Target, the IIA component of the N,N'-diacetylchitobiose-specific phosphotransferase system from Gammaproteobacteria: MDLEITIMGLICNAGEARSLSMESIKSARNGQFEQAQSYLDQADEAIRQAHLVQTELIGADEGEGKIPVTLVMVHAQDHLMTTIQAIESAHETVHLYQRLNKLEQSVFNNVSMA

Starting design, a 90-residue minibinder: SDAEREAEKTRELKPLLLEMVEALIEQAKDDPDQAEAYAIFLAVDEAARDPKVTLEELIELFLTILMAADDMDRRVSQLAMRANRVITRN

Co-folded model of the target and the binder:
Amino acid sequence: MDLEITIMGLICNAGEARSLSMESIKSARNGQFEQAQSYLDQADEAIRQAHLVQTELIGADEGEGKIPVTLVMVHAQDHLMTTIQAIESAHETVHLYQRLNKLEQSVFNNVSMA
Amino acid sequence: SDAEREAEKTRELKPLLLEMVEALIEQAKDDPDQAEAYAIFLAVDEAARDPKVTLEELIELFLTILMAADDMDRRVSQLAMRANRVITRN
């Protein structure tokens, strides 16, 4: 296992997932909910890929500290953990925009018919 | 051959890194919170433009970018994913 290349992959996949989660929120804010869901699905896939790499590192460490802890590794782990939280928040935010849009449509229809 | 594969990866990786670092330079250039990263990105841009740059050096420059960037927007993230695929391709 080339550790440096593995860690680069973690950072890249975490960054991908984070940027997709932010695009999902922007899309939902603009009422583009199909696009928002597509971005969320892509973000979920990117973070799943990062989790697979993380699992491989844990296995290689065998719980015995065989994998050295470097600043690059810590940076990659920070990206992974903060991105997981960002994606969870993005899912909830998109859902809230969907509910808000439905409520706004209901209010608009009642006013228009009156 | 190994030499042909490295030359192909070098040709593909170099323009990706240049596009990444140029975008990051533009984002950082008037942000005092990114002054240190800005200097790093300028150095990476100069090093990556060396016509004698090797694949190994480009990979190290890529890691340097990844460590120095606080956030990557959608464009930079997509470029990073493409660069990573070039590096890891068999």
């Amino acid at each position: 296992m080339d550790l440096e290349i593995t860690i680069m992959g973690l950072i890249c996949n975490a960054g991908e997932a984070r940027s997709l989660s932010m695009e999902s929120i922007k899309s939902a804010r603009n009422g583009q909910f199909e696009q928002a869901q597509s971005y969320l699905d892509q973000a979920d896939e990117a973070i799943r890929q990062a989790h697979l790499v993380q699992t491989e590192l844990i296995g290689a460490d065998e719980g015995e500290g065989k994998i050295p802890v470097t600043l690059v590794m810590v940076h990659a782990q920070d990206h992974l953990m903060t991105t997981i939280q960002a994606i969870e928040s993005a899912h909830e935010t998109v859902h809230l925009y969907q509910r808000l849009n439905k409520l706004e449509q209901s209010v608009f229809n009642n006013v228009s018919m009156a | 051959s190994d030499a042909e594969r490295e030359a192909e990866k070098t040709r593909e990786l170099k323009p990706l890194l240049l596009e990444m670092v140029e975008a990051l330079i533009e984002q950082a250039k008037d942000d005092p919170d990114q002054a240190e990263a800005y200097a790093i990105f300028l150095a990476v841009d100069e090093a990556a433009r060396d016509p004698k740059v090797t694949l190994e050096e480009l990979i190290e420059l890529f890691l340097t970018i990844l460590m120095a960037a606080d956030d990557m927007d959608r464009r930079v993230s997509q470029l990073a994913m493409r660069a990573n695929r070039v590096i890891t391709r068999n």

The site is helical. Target I7, M8, I11, C12 and V72 form a nonpolar patch beside acidic E4, while E16, S19 and E23 line a more polar stretch. The binder meets them mainly with helices 3 and 4. Every structure and outcome here is a model prediction, not an experimental result. Each mutant is made from the current lead, initially the starting design.

Problem: Evaluate I to L at position 59 with R to Q at position 74: better binder, worse binder, or equivalent?

Solution: A worse binder, by prediction. Binder Q74 hydrogen-bonds to target E16 and S19 but lacks arginine's salt bridge to E16 and its reach to E23. Binder L59 only grazes target M8, so either mutation may contribute.

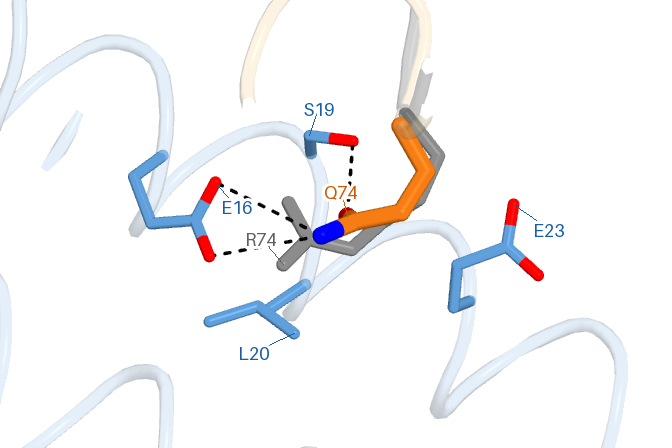
R to Q at position 74, with the old side chain gray, the new one orange, and target E16, S19, L20 and E23 blue. Here and below, any dashes link polar atoms that lie close in one sampled model; a bond that most other predictions lack is treated as absent in the text.

Problem: True or false: L to N at position 63 with M to V at position 81 would boost affinity.

Solution: False; predicted affinity drops sharply. Polar binder N63 keeps target M8 but loses E4 and V72, while the shorter binder V81 misses target N13. Thinner packing is the likely cost.

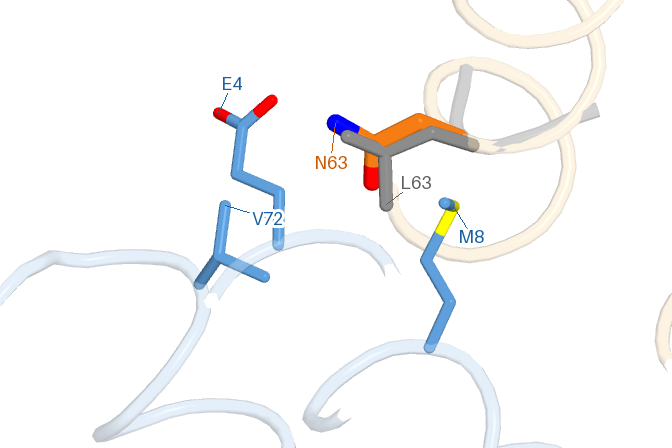
L to N at position 63, with target E4, M8 and V72.

Problem: In what direction, if any, would L to E at position 63 with L to V at position 66 move binding?

Solution: Steeply downward, the prediction says. The mutant cannot be placed reliably, so contacts offer no explanation. Plausibly, glutamate is unwelcome on a nonpolar patch beside target E4.

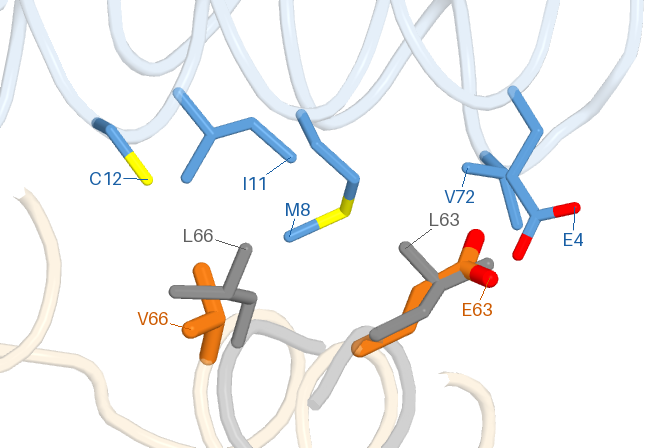
L to E at position 63 and L to V at position 66, with target E4, M8, I11, C12 and V72.

Problem: Rate L to V at position 24 with L to M at position 63 for their effect on binding.

Solution: Predicted to be beneficial, and both carry forward into the current lead. The contacts do not explain why. Binder position 24, in helix 1, makes no lasting target contact, and M63 keeps only target M8. Elsewhere, binder M72 gains target G15 and binder I87 gains target M8, while hydrogen bonds to target H75 and G15 disappear.

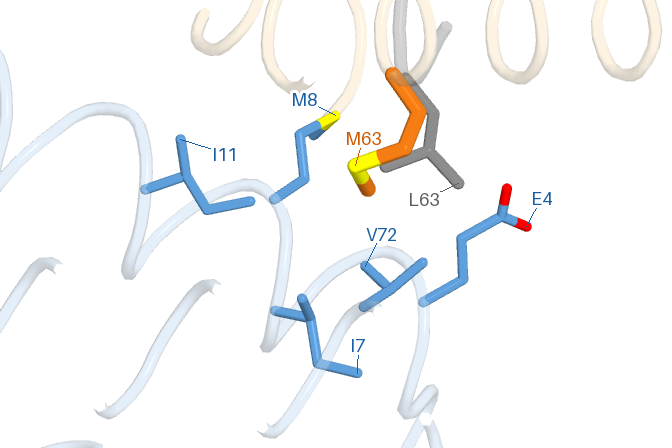
L to M at position 63, with target E4, I7, M8, I11 and V72.

Problem: Good or bad for binding: F to E at position 62 with M to E at position 63?

Solution: Very bad, as modelled. Binder E62 loses the ring's contact with target C12, and binder E63 sits near the like charge of target E4. Repulsion and the cost of burying charge probably outweigh its added packing.

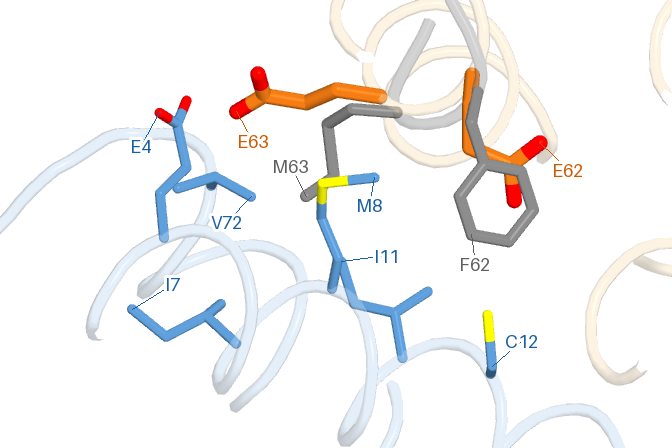
F to E at position 62 and M to E at position 63, with target E4, M8, C12 and V72.

Problem: Relative to the current lead, would L to W at position 66 with R to D at position 74 raise or lower binding?

Solution: They are expected to lower it greatly. No dependable complex emerges. Tryptophan may crowd target I11 and C12, and aspartate would face acidic target E16 and E23.

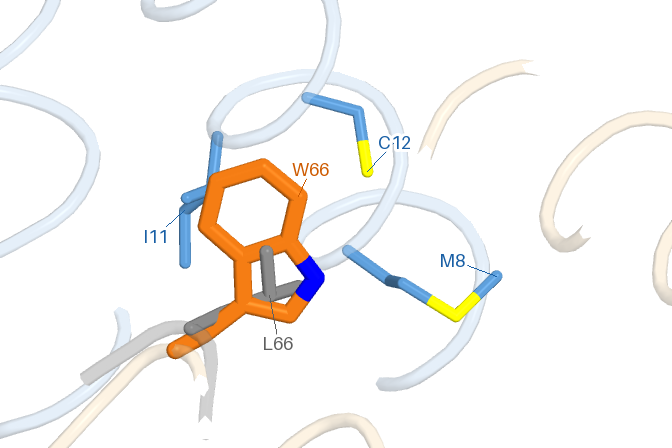
L to W at position 66, overlaid on the current lead's pose, with target M8, I11 and C12.

Problem: Evaluate M to D at position 63 with N to S at position 84: better, worse, or equivalent?

Solution: A far worse predicted binder. Its placement is uncertain, though the result fits the earlier mutants with an acid at binder position 63. Serine's share is unknown.

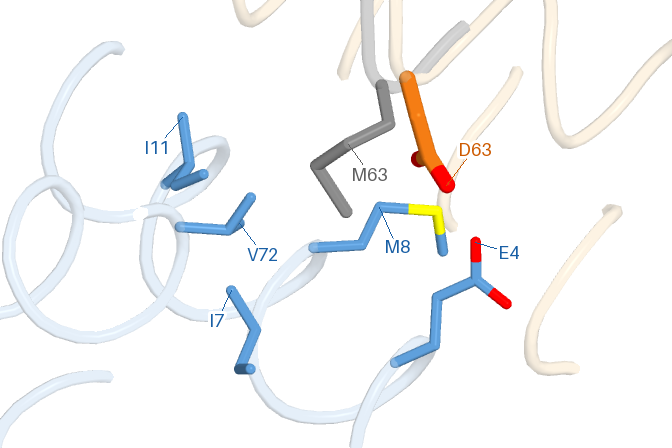
M to D at position 63, overlaid on the current lead's pose, with target E4, I7, M8, I11 and V72.

Problem: True or false: S to T at position 77 with N to Q at position 84 would boost affinity.

Solution: False; computed affinity falls a long way. Binder T77 trades serine's hydrogen bonding with target E16 for packing against G15, E16 and S19, where a branched side chain may fit poorly. Binder Q84 adds target M8, but binder M72 leaves target G15.

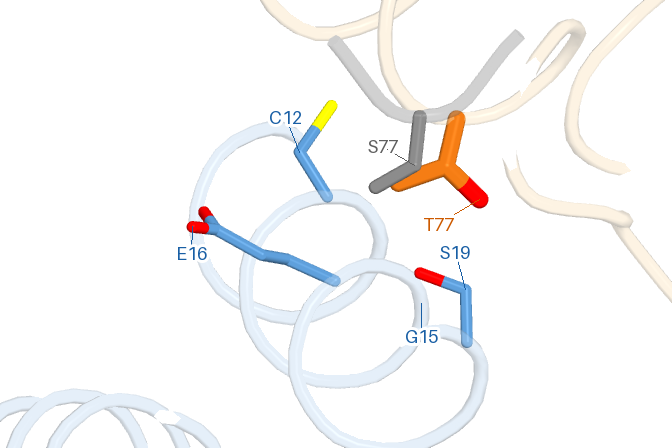
S to T at position 77, with target C12, G15, E16 and S19.

Problem: In what direction, if any, would S to Q at position 77 with M to N at position 81 move binding?

Solution: Downward, by prediction. Binder Q77 hydrogen-bonds to the backbone of target C12, and binder N81 to target E16. These bonds apparently cannot replace serine's bonds and methionine's packing across target C12, N13 and E16.

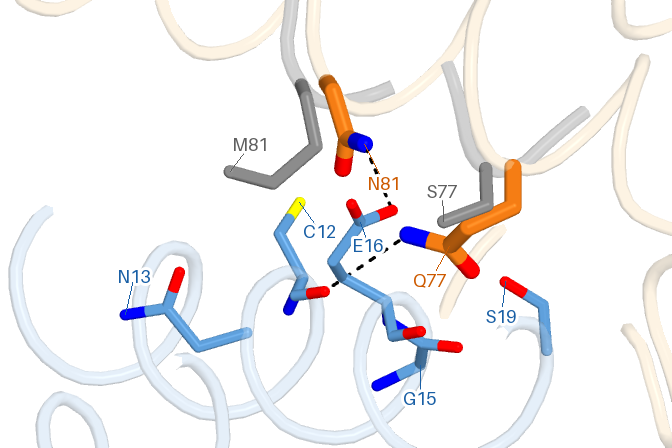
S to Q at position 77 and M to N at position 81, with target C12, N13, G15, E16 and S19.

Problem: Rate R to Y at position 74 with M to H at position 81.

Solution: Predicted to be very harmful. Binder Y74 still lies against target L20 and E23 but gives up the E16 salt bridge and S19 hydrogen bond. Binder H81 merely brushes target E16, and binder S77 stops bonding to it.

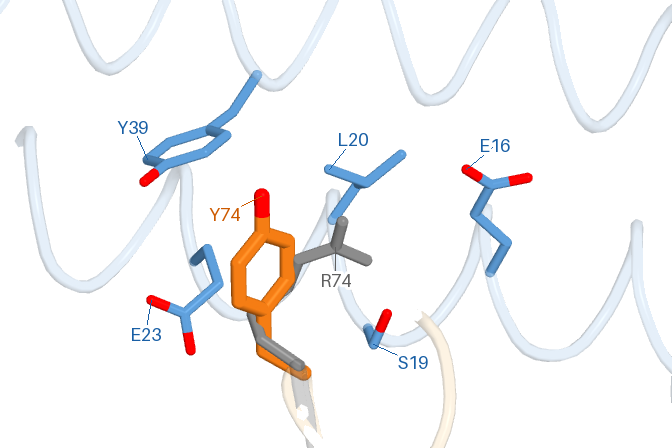
R to Y at position 74, with target E16, S19, L20, E23 and Y39.

Problem: Good or bad for binding: F to L at position 62 with R to K at position 85?

Solution: Very bad, as computed, with no trustworthy binding arrangement. Binder R85 has no consistent target contact, so suspicion falls, without proof, on losing the ring that covers target M8 and C12.

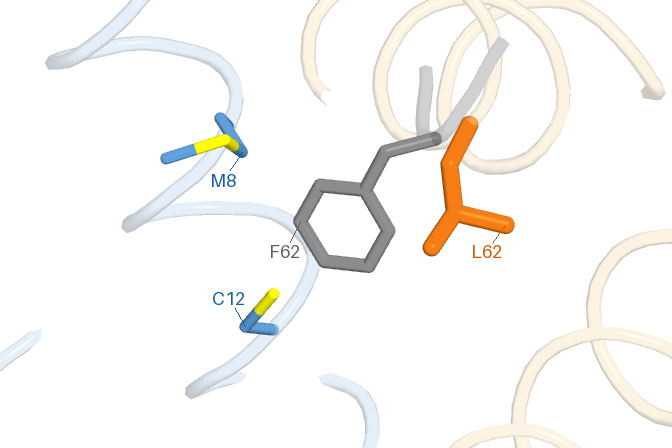
F to L at position 62, overlaid on the current lead's pose, with target M8 and C12.

Problem: Would L to F at position 66 with R to K at position 74 raise or lower the current lead's binding?

Solution: A large fall is expected. The pose is too uncertain to interpret. Lysine keeps the charge but lacks arginine's broad hydrogen-bonding tip, and phenylalanine adds bulk; either could matter.

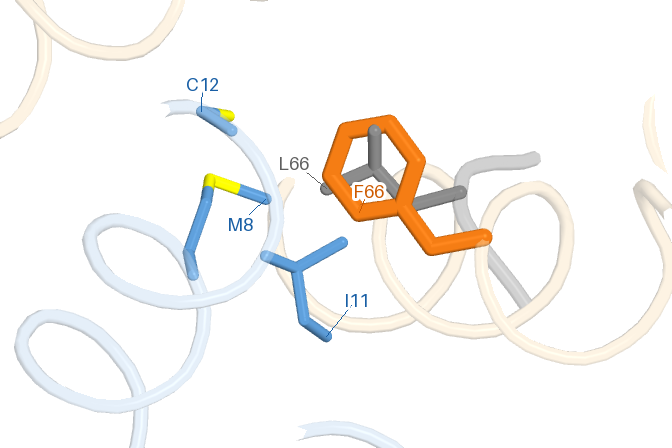
L to F at position 66, with target M8, I11 and C12.

Problem: Evaluate S to A at position 77 with N to Y at position 84: better, worse, or equivalent?

Solution: A better predicted binder, and it becomes the current lead. Binder Y84 spreads over target M8, G9 and C12, where asparagine meets only C12. Glycine, lacking a side chain, probably leaves room for the ring. Binder A77 gives up hydrogen bonding and just skims the target. Neither mutation is tested alone, so the credit stays open.

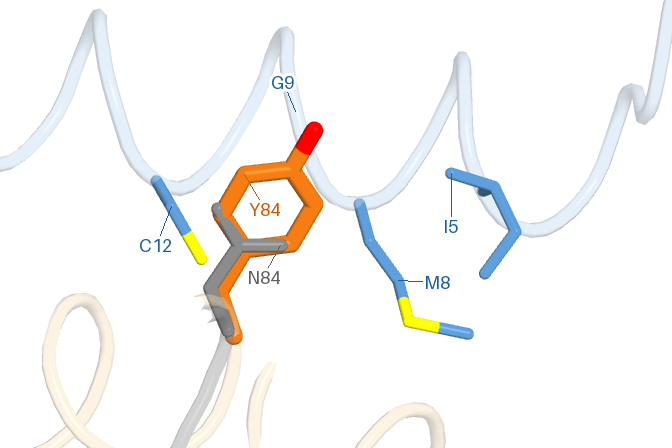
N to Y at position 84, with target I5, M8, G9 and C12.

Problem: True or false: L to F at position 66 with Y to H at position 84 would boost affinity.

Solution: False; modelled affinity goes down. Both residues keep their packing partners and add backbone hydrogen bonds. However, binder I59, F62 and M63 lose target M8, C12 and I7, respectively, suggesting that helix 3 sits less snugly.

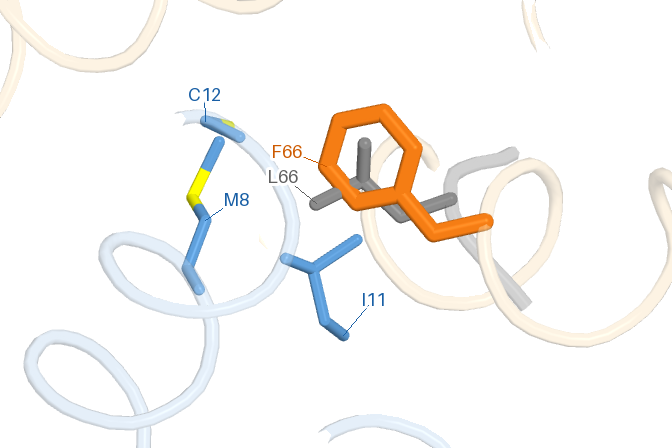
L to F at position 66, with target M8, I11 and C12.

Problem: In what direction, if any, would M to I at position 63 with L to I at position 66 move binding?

Solution: Predicted binding stays about level, and the current lead stands. Binder I63 swaps target I7 for E4, and binder I66 loses target C12, but both keep target M8. Similarly sized nonpolar residues seem tolerated.

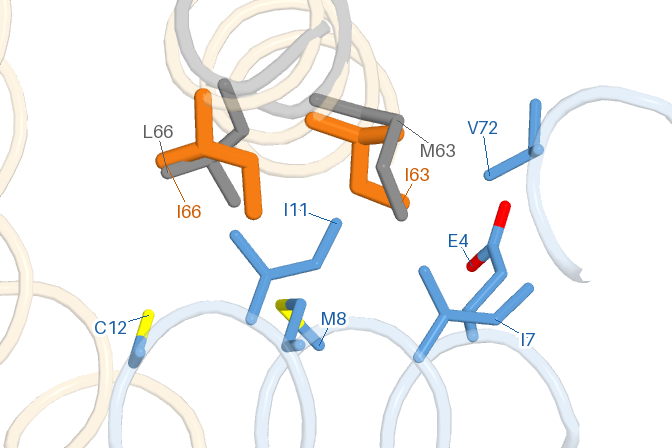
M to I at position 63 and L to I at position 66, with target E4, I7, M8, I11 and C12.

Problem: Rate A to Y at position 69 with D to Y at position 73.

Solution: Harmful, according to the prediction. These binder loop positions hardly reach target H79 and S19, before or after. Binder M72 and I87 gain packing while I59, M63 and L66 lose some, so the harm may be indirect.

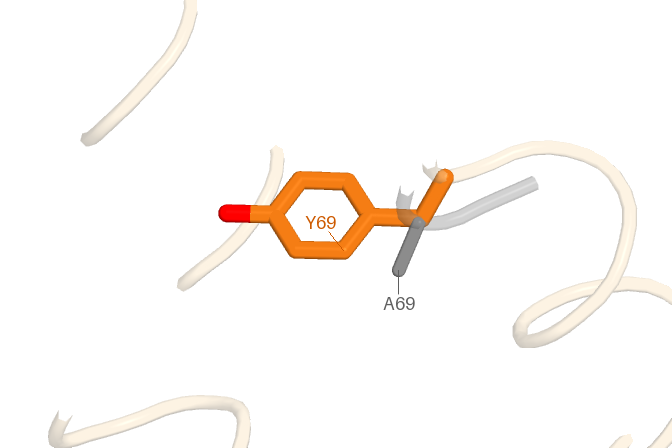
A to Y at position 69, with no target residue near enough to draw.

The best design carries L to V at position 24, L to M at position 63, S to A at position 77 and N to Y at position 84. It is predicted to bind far better than the start, with a confidently modelled interface.

Final sequence: SDAEREAEKTRELKPLLLEMVEAVIEQAKDDPDQAEAYAIFLAVDEAARDPKVTLEELIELFMTILMAADDMDRRVAQLAMRAYRVITRN

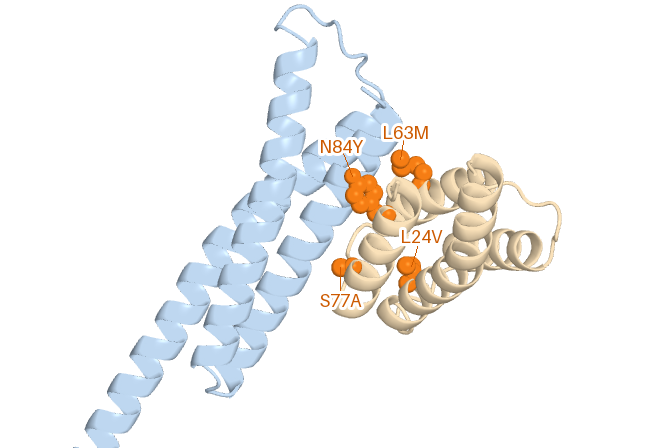
The final complex, with the target pale blue, the binder pale orange and the mutated side chains as orange spheres.

The predictions favor nonpolar coverage of target I7, M8, I11 and C12 by binder I59, an aromatic F62, and medium-sized hydrophobic residues at positions 63 and 66. Binder M67 extends this to target V72 and H75, and binder M72 meets target I11. On helix 4, they favor a small residue at 77, methionine at 81 and tyrosine at 84. They also favor arginine at 74, which in the final design engages target S19, L20 and E23 without the earlier E16 salt bridge.

Because the mutations come in pairs, these preferences are inferences. The predictions argue against acids at binder position 62, acidic or polar residues at 63, rings at 66, tyrosines at 69 and 73, and trading broad packing for hydrogen bonds.